Edits to a minibinder against a phage head-tail connector protein

The binder covers a mostly loop-built surface of the gp6-like head-tail connector protein from Pseudomonadaceae, where valines lie among aspartates and exposed backbone groups. The binder is a helical chain of 64 residues. All structures here are computer predictions, and every outcome is calculated from the modelled interface rather than measured.

Target sequence: MRLSRIQPPAAEPVTLDEAKYQCKVRHTQADAALTRAIRAARELAEQHTGRALITQQWRQTDPCAPAEIRLRIWPVTAIDKVTVDGVDLTPADYTAYLGDDPRLLPNGDVVWQGRRVDVEYTAGYGASGDDVPAPITRWMLHQIANAHEHSGSVVLGISVSELTFVDHLLDPWIVPR

Starting binder: SLTDEQREIFVKKFGGINPRAYKRFLEEVKGLSEEEKREKRKEFLERMGRIYPRAMKKFLEELQ

Backbone model:
């Protein structure tokens, strides 16, 4: 099974202004660095959870598909195209279960088990960070502030309990494998 | 085995089931020789028969 992103998110879950507020920055000299930190934090959150934060499009390819196809990038909001051995199916040819734990089942006469199946689908919480679960955006803000203040250095004075809490903000959102 | 005329009929019947696949098939064969079109019909019907096996069985039964 292979995954590829077709359409990237149009925005970041954390705005530059939000990052500047978190880092107590009141000038523009760090804007490029903060923009990169936002992108890095988003990529890490998405990689760690297996979730799309801002609405984006993915292709999942199963070279030898099971009868029930489980989509790997959550939450799914739409099935855009299903292709079986190079043949595009119609929406009537399958049933989709969207959201978390998204799945596809063939309808009626359709048989795709053991075939190459390509699924293009839309996933994400919405168009802006306001749509993303708050623990995830909070985790991103901590990562951005840490990158801004220390460039990979250990932050003195932070308790083990606080570090453990930040590390666990994503745990409830991790997509099972 | 099916004749070329029967294959053309079956291709159109699958067009009623999956119009997207039929439209793509028509585009793929545009400008091809009759020999090339014959081969493309065979390939299309093999794929469609695997995806929609009961429809293929029904179409074959209708020939009798």
């Amino acid at each position: 099974m292979r995954l590829s992103r077709i359409q990237p998110p149009a925005a970041e879950p954390v705005t530059l202004d939000e990052a500047k507020y978190q880092c107590k920055v009141r000038h523009t000299q760090a804007d490029a660095a903060l923009t990169r930190a936002i992108r890095a934090a988003r990529e890490l959150a998405e990689q760690h959870t297996g979730r799309a934060l801002i609405t984006q499009q993915w292709r999942q390819t199963d070279p030898c598909a099971p009868a029930e196809i489980r989509l790997r990038i959550w939450p799914v909001t739409a099935i855009d195209k299903v292709t079986v051995d190079g043949v595009d199916l119609t929406p009537a040819d399958y049933t989709a279960y969207l959201g978390d734990d998204p799945r596809l089942l063939p309808n009626g006469d359709v048989v795709w088990q053991g075939r190459r199946v390509d699924v293009e689908y839309t996933a994400g919480y919405g168009a802006s960070g306001d749509d993303v679960p708050a623990p995830i955006t909070r985790w991103m803000l901590h990562q951005i502030a840490n990158a801004h203040e220390h460039s990979g250095s250990v932050v003195l004075g932070i308790s083990v309990s606080e570090l453990t809490f930040v590390d666990h903000l994503l745990d409830p959102w991790i997509v099972p494998r | 085995s099916l004749t070329d005329e029967q294959r053309e009929i079956f291709v159109k019947k699958f067009g009623g089931i999956n119009p997207r696949a039929y439209k793509r098939f028509l585009e793929e064969v545009k400008g091809l020789s009759e020999e090339e079109k014959r081969e493309k019909r065979k390939e299309f019907l093999e794929r469609m028969g695997r995806i929609y096996p009961r429809a293929m069985k029904k179409f074959l039964e209708e020939l009798q």

The target patch runs from Val84 to Asp93 and takes in a second loop around Asp109, Val110 and Val111. The binder meets it with Asn18 and its second helix, and with the stretch from Arg47 to Ala55, where its third helix turns into its fourth. Each variant is made from, and compared with, the best design so far, called the incumbent. Edits always refer to the binder.

The first variant, R54W with A55P, is expected to be a weaker binder. At the start of the fourth helix, binder Arg54 forms a salt bridge with target Asp109 and hydrogen-bonds to the backbone of Gly108, while the backbones of Arg54 and Ala55 both bond to Asp109. The variant has no reliable placement on the target. Tryptophan adds bulk and proline lacks a backbone NH, so either could disturb this arrangement.

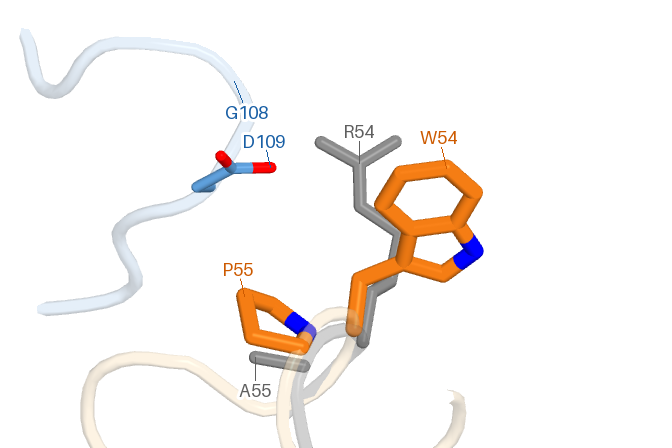
R54W and A55P beside target Gly108 and Asp109, with old side chains in gray, new ones in orange and target residues in blue. The close-ups each come from a single predicted structure, whose polar contacts are dashed; the description keeps to bonds found in a majority of the models.

A21F with R47V comes out level in the prediction, and the incumbent stays. In the binder's second helix, Phe21 rests against target Val87, which alanine only grazed, while the shorter Val47 in the third helix largely withdraws from it. Gain and loss may cancel. Binder Arg20 also loses its bond to target Leu89, and Arg54 its Gly108 bond and Asp109 salt bridge.

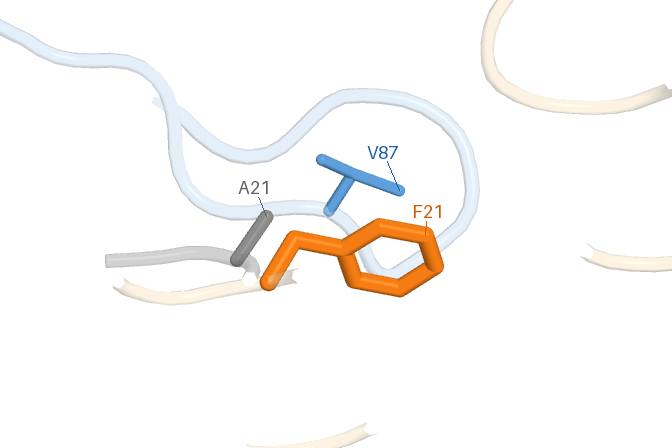
A21F next to target Val87.

With P19V and Y52K, the design falls far behind in the prediction. Binder Pro19 only brushes target Thr90, but Tyr52, in the turn between helices, hydrogen-bonds to target Asp93 and lies against Asp93 and Val110. No dependable complex emerges. Lysine complements the aspartate's charge but has no flat ring to pack with, a plausible cause, though the proline edit may contribute.

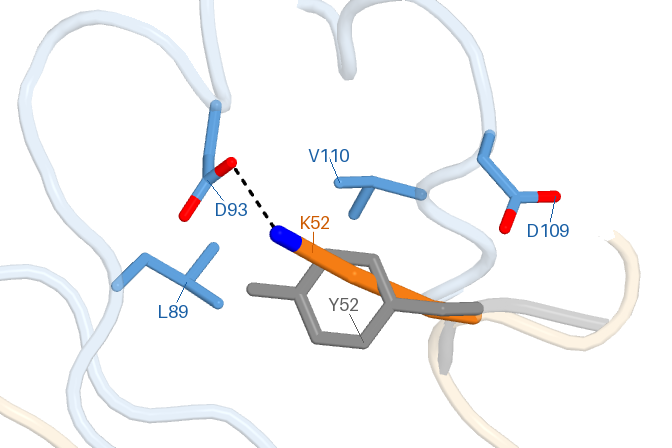
Y52K among target Leu89, Asp93, Asp109 and Val110.

N18D with I51V is expected to be a much weaker binder. The binder's loop residue Asn18 hydrogen-bonds to the backbone of target Asp88. Ile51, ending the third helix, nestles against target Val84 and Val87 and makes a backbone-to-backbone bond with Val111. The variant's position is uncertain. Aspartate brings negative charge to an acidic loop and valine trims a hydrophobic contact, and both may hurt.

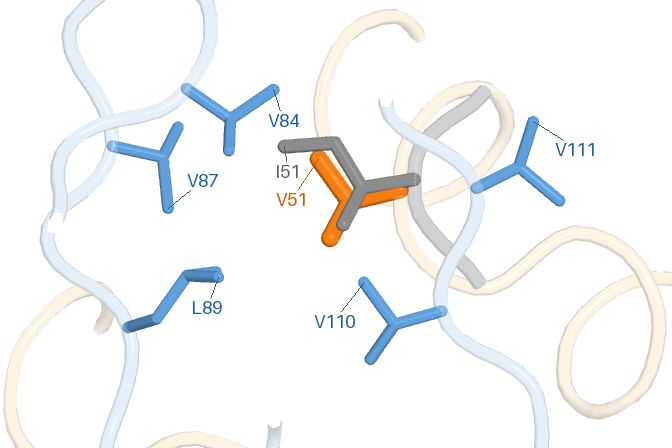
I51V, laid onto the earlier design's pose, with target Val84, Val87 and Val111.

F10I with K57R comes out ahead in the prediction and becomes the incumbent. Neither position, in the binder's first and fourth helices respectively, holds a lasting contact with the target before or after. The contacts do not explain the gain, and it cannot be assigned to either edit.

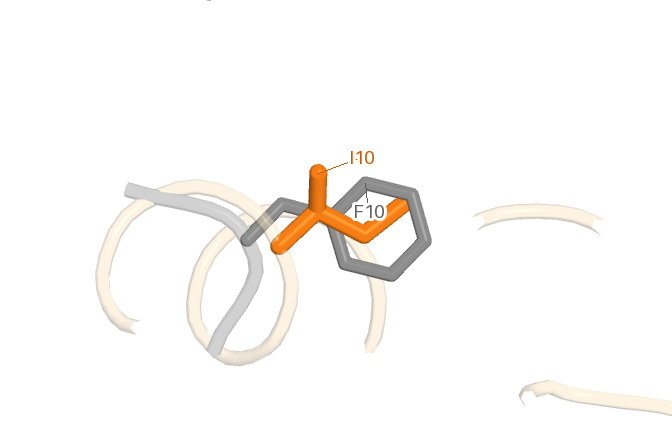
F10I, with no target residue near enough to be drawn.

Y52H and A55K together land far behind in the prediction. The model cannot place this variant with confidence. Histidine keeps a ring at binder position 52 but is shorter than tyrosine, so it may fail to reach target Asp93 while covering Val110. Lysine also puts a long side chain where the binder's backbone approaches target Asp109.

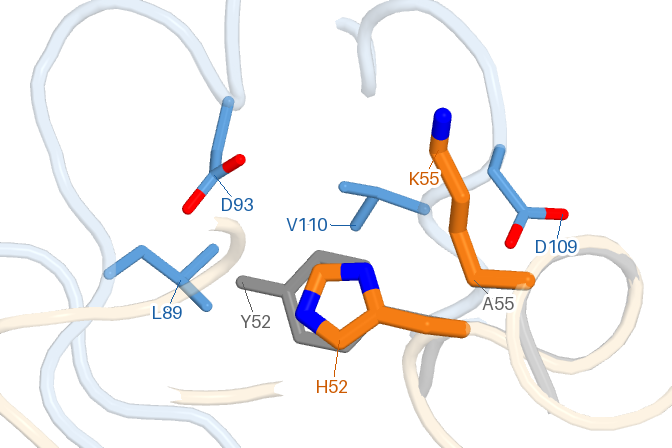
Y52H and A55K, laid onto the earlier design's pose, near target Asp93, Asp109 and Val110.

A much weaker binder is expected from R24K with I51R. Binder Arg24, in the second helix, had bonded to the backbone of target Gly86, and Ile51 had sat against Val84 and Val87. No trustworthy binding mode remains. Lysine preserves the charge at 24, whereas arginine at 51 puts a charge against hydrophobic side chains, which seems the likelier problem.

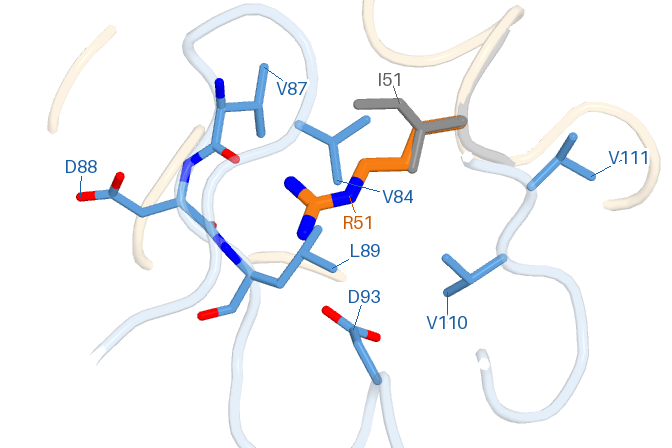
I51R, laid onto the earlier design's pose, among target Val84, Val87 and Val111.

R24H with P53N also finishes far behind in the prediction, and its docking is unresolved. Histidine may be too short for the bond from binder Arg24 to target Gly86. At the head of the fourth helix, asparagine replaces the rigid, nonpolar ring that Pro53 sets against target Val111, which could cost both packing and the shape of the turn.

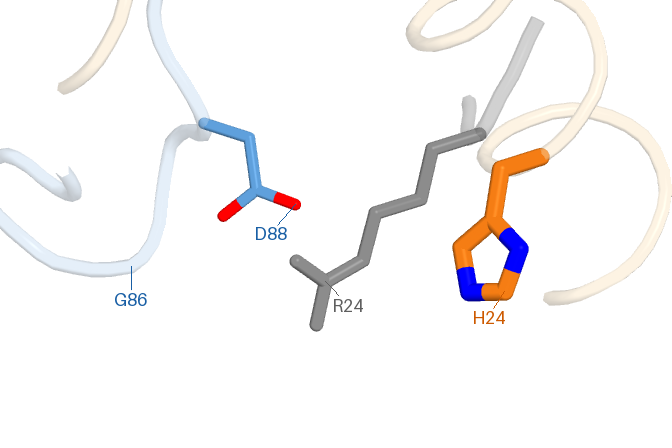
R24H, laid onto the earlier design's pose, near target Gly86 and Asp88.

The prediction barely moves for R20N with R24Y, and the incumbent is kept. The two binder arginines had bonded to the backbone of target Leu89 and Gly86, respectively. Neither replacement keeps a steady contact, and binder Arg47 loses its packing on target Val87. These bonds therefore look dispensable, which turns suspicion toward I51R and P53N in the preceding variants.

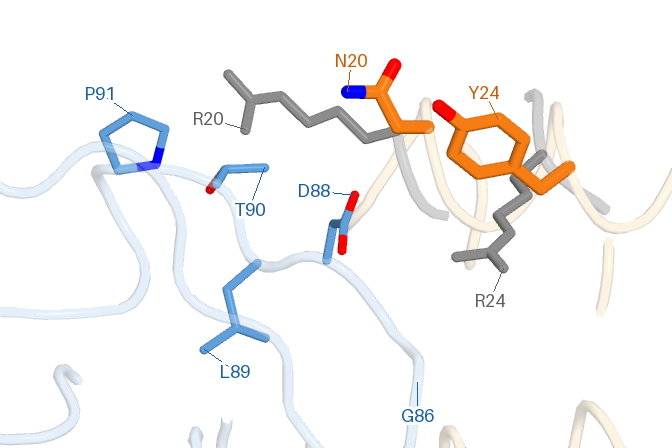
R20N and R24Y along target Gly86, Asp88, Leu89 and Thr90.

R47K with Y52D is expected to bind much more weakly. Lysine is a conservative replacement for binder Arg47, which had leaned on target Val87. Aspartate, however, removes the Tyr52 ring and would place a negative charge near target Asp93. Lost packing and repulsion could explain why no convincing complex forms in the model.

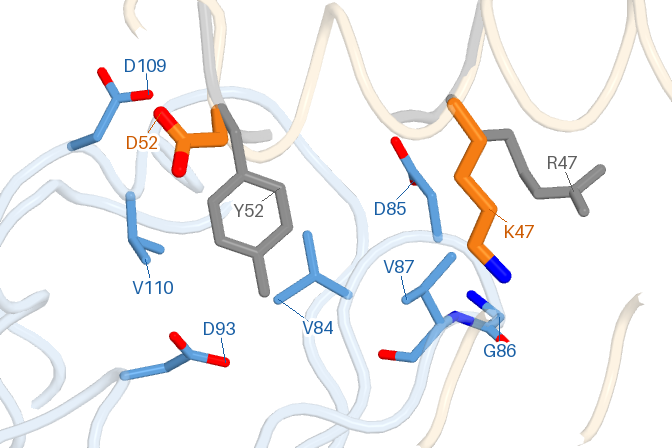
Y52D and R47K, laid onto the earlier design's pose, with target Val87, Asp93 and Val110.

Y22E with R54K is expected to be a stronger binder and takes over as incumbent. Binder position 22, in the second helix, has no steady target contact as either residue. Lys54 keeps the backbone bond and packing with target Asp109 but gives up arginine's salt bridge and its bond to Gly108. Those side-chain bonds thus appear optional, though the contacts do not show why the pair gains or which edit is responsible.

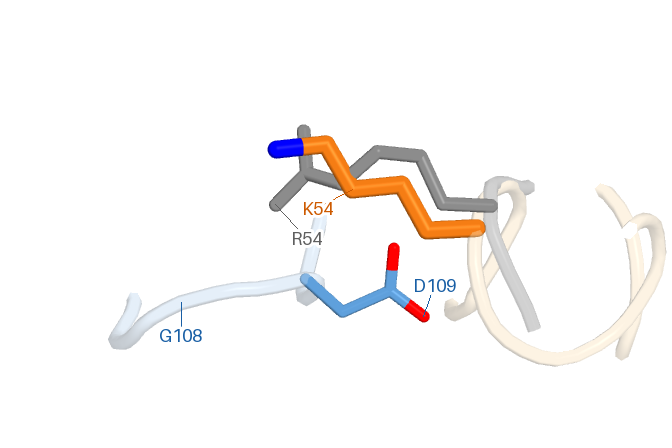
R54K beside target Gly108 and Asp109.

Y52W with K54Y drops far behind in the prediction, leaving the binder's placement in doubt. Tryptophan is aromatic, but it is wider than tyrosine and lacks the hydroxyl suited to target Asp93. Tyrosine at binder position 54 replaces the flexible, positive chain lying against target Asp109. Either ring may fit poorly around this turn.

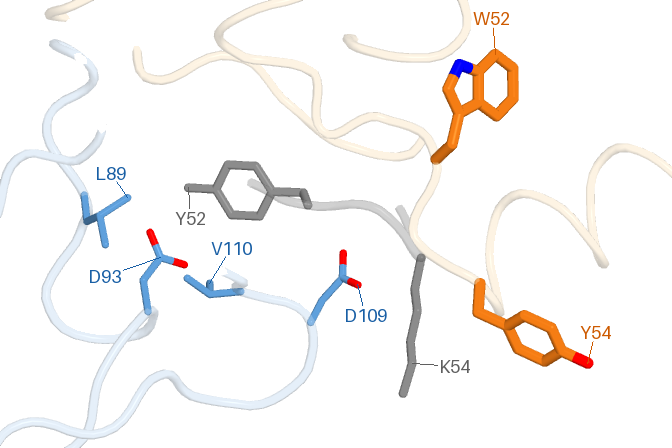
Y52W and K54Y, laid onto the earlier design's pose, near target Asp93, Asp109 and Val110.

For R47W with Y52N, the expectation is a much weaker binder. In this incumbent, binder Arg47 only skims target Asp85 and Val87, so little contact is at stake there, although tryptophan could crowd the site. Asparagine can hydrogen-bond but probably cannot span target Asp93 and Val110 as Tyr52 does. The model settles on no clear arrangement.

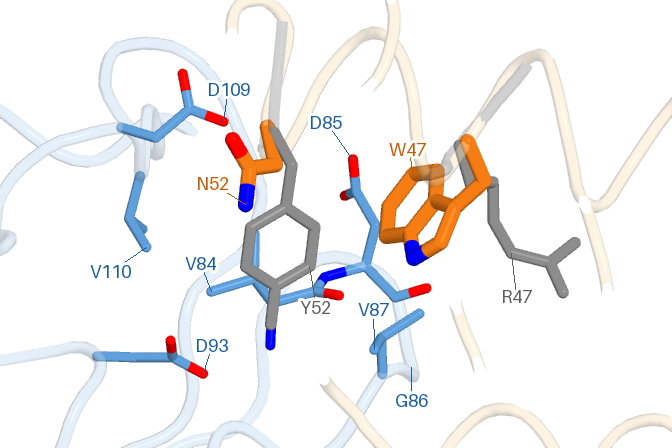
Y52N and R47W, laid onto the earlier design's pose, with target Asp85, Val87, Asp93 and Val110.

R50D with Y52K comes out far behind in the prediction. Binder Arg50, in the third helix, lies against target Arg115 despite their like charges, so aspartate might in principle suit it. But the variant has no credible docked position, as happened before with Y52K. The loss of the tyrosine may mask any effect of reversing the charge.

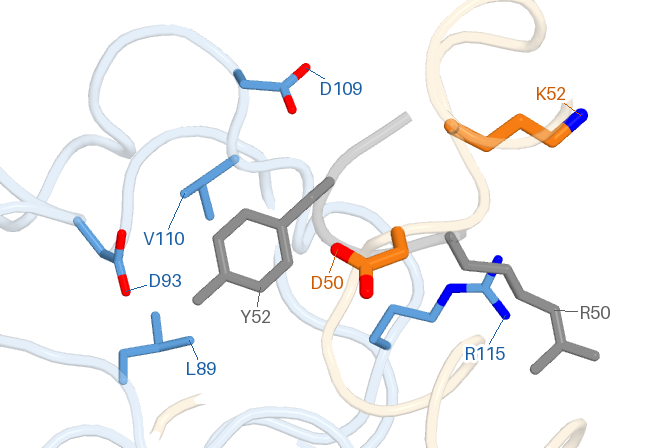
Y52K and R50D, laid onto the earlier design's pose, near target Asp93, Val110 and Arg115.

I17A with N18R is expected to be a far weaker binder. Position 17, ending the binder's first helix, just grazes target Thr90 before and after. Arg18 gains a salt bridge with target Asp93 but loses asparagine's bond to the Asp88 backbone. The short backbone link may matter more than the new charge pair, although alanine could also loosen the binder's own packing.

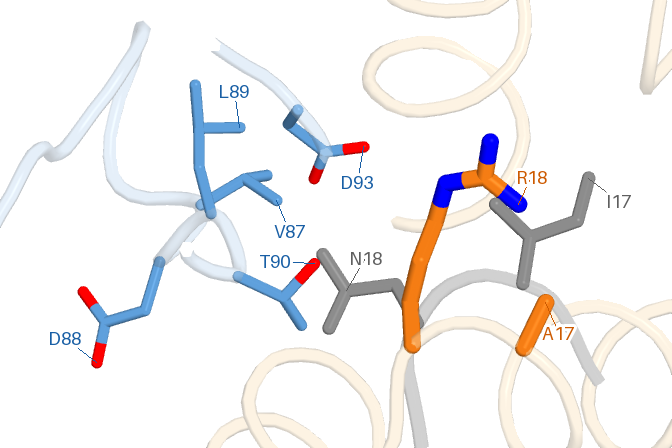
N18R and I17A near target Asp88, Thr90 and Asp93.

M48W with A55G trails far behind in the prediction, without a well-defined complex. Binder Met48 fits its flexible side chain against target Val87, where a rigid tryptophan may be too large. Glycine can still make the backbone bond from position 55 to target Asp109, but it may destabilize the helix that presents it.

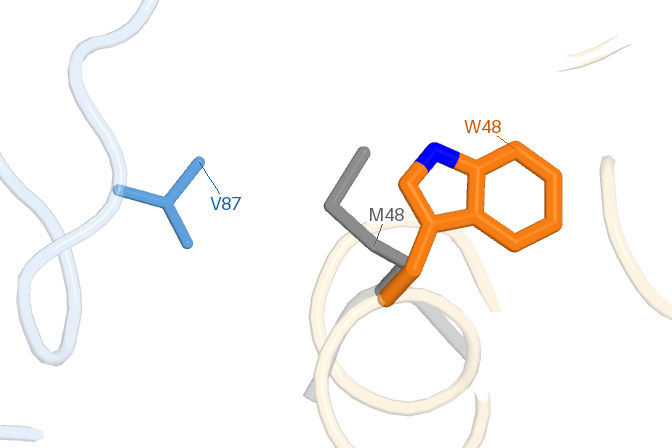
M48W, laid onto the earlier design's pose, against target Val87.

I17V with R20I comes out ahead in the prediction and is the new incumbent. Binder Val17 loses the faint touch on target Thr90. Arg20, which in the outgoing incumbent packs against target Asp88 and forms a salt bridge with it, becomes an isoleucine resting on Thr90. Nonpolar contact with the threonine may be worth more than an exposed charge pair, though the two edits are not separated.

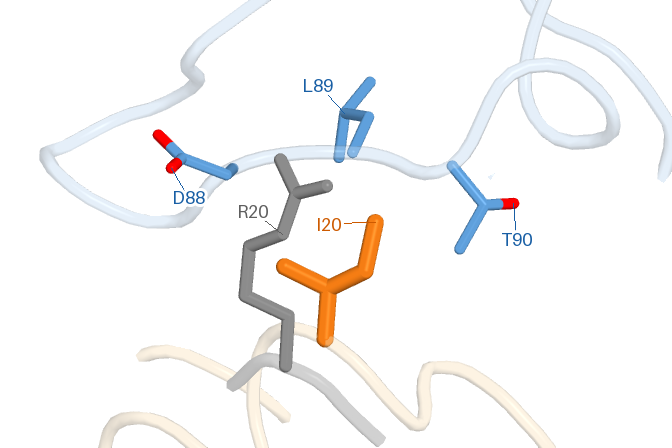
R20I beside target Asp88, Leu89 and Thr90.

N18F with P53G is expected to be a much weaker binder, and its position on the target is unclear. Phenylalanine cannot make the side-chain hydrogen bond that binder Asn18 offers the target's Asp88 backbone. Glycine removes the Pro53 ring from target Val111 and frees the turn. Either loss could account for the result.

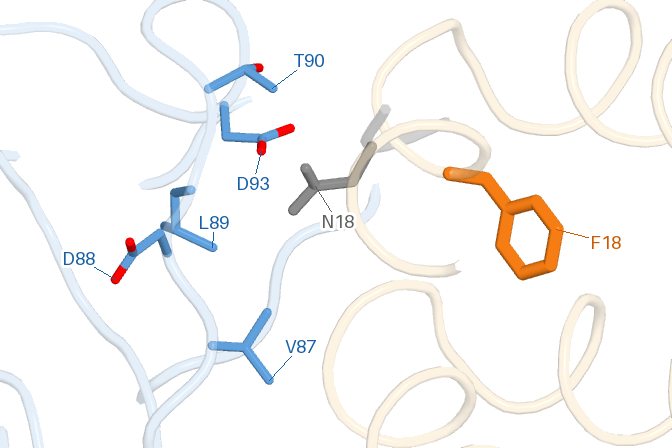
N18F, laid onto the earlier design's pose, near target Asp88, Thr90 and Asp93.

The best design overall carries F10I, I17V, R20I, Y22E, R54K and K57R. It comes out far ahead of the start in the prediction, with a confidently modelled interface in which binder Arg24 now forms a salt bridge with target Asp88.

Final binder: SLTDEQREIIVKKFGGVNPIAEKRFLEEVKGLSEEEKREKRKEFLERMGRIYPKAMRKFLEELQ

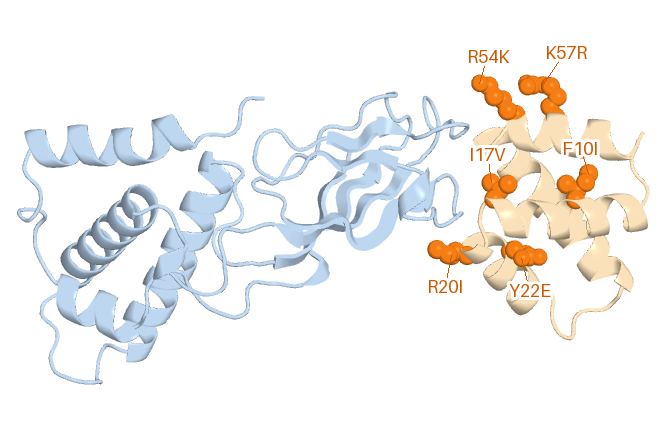
The whole final complex, with the target in pale blue, the binder in pale orange and the side chains that differ from the start as orange spheres.

On this target, the predictions favor a binder that preserves the turn from position 51 to 55. Ile51 supplies a branched hydrophobe for target Val84 and Val87 and a backbone bond to Val111. Tyr52 supplies a ring for Val110 and a hydrogen bond to Asp93, and Pro53 covers Val111. The backbone at 54 and 55 engages Asp109, with lysine or arginine at 54 and a small alanine at 55. Outside the turn, the favored design keeps a flexible hydrophobe, Met48, on target Val87 and a short polar residue, Asn18, at the Asp88 backbone, and adds Ile20 against Thr90. Positions 20, 24 and 47 tolerate some change, and edits away from the interface can also help.

The predictions disfavor replacing Tyr52, Pro53 or Asn18, shortening or charging Ile51, adding aromatic bulk at 48 or 54, and putting proline, glycine or lysine at 55. Because edits always come in pairs, these assignments are inferences, firmest for Tyr52, where every replacement accompanies a large predicted loss. Salt bridges alone are a poor guide on this acidic patch, where the predictions seem to reward close nonpolar fit and well-placed hydrogen bonds.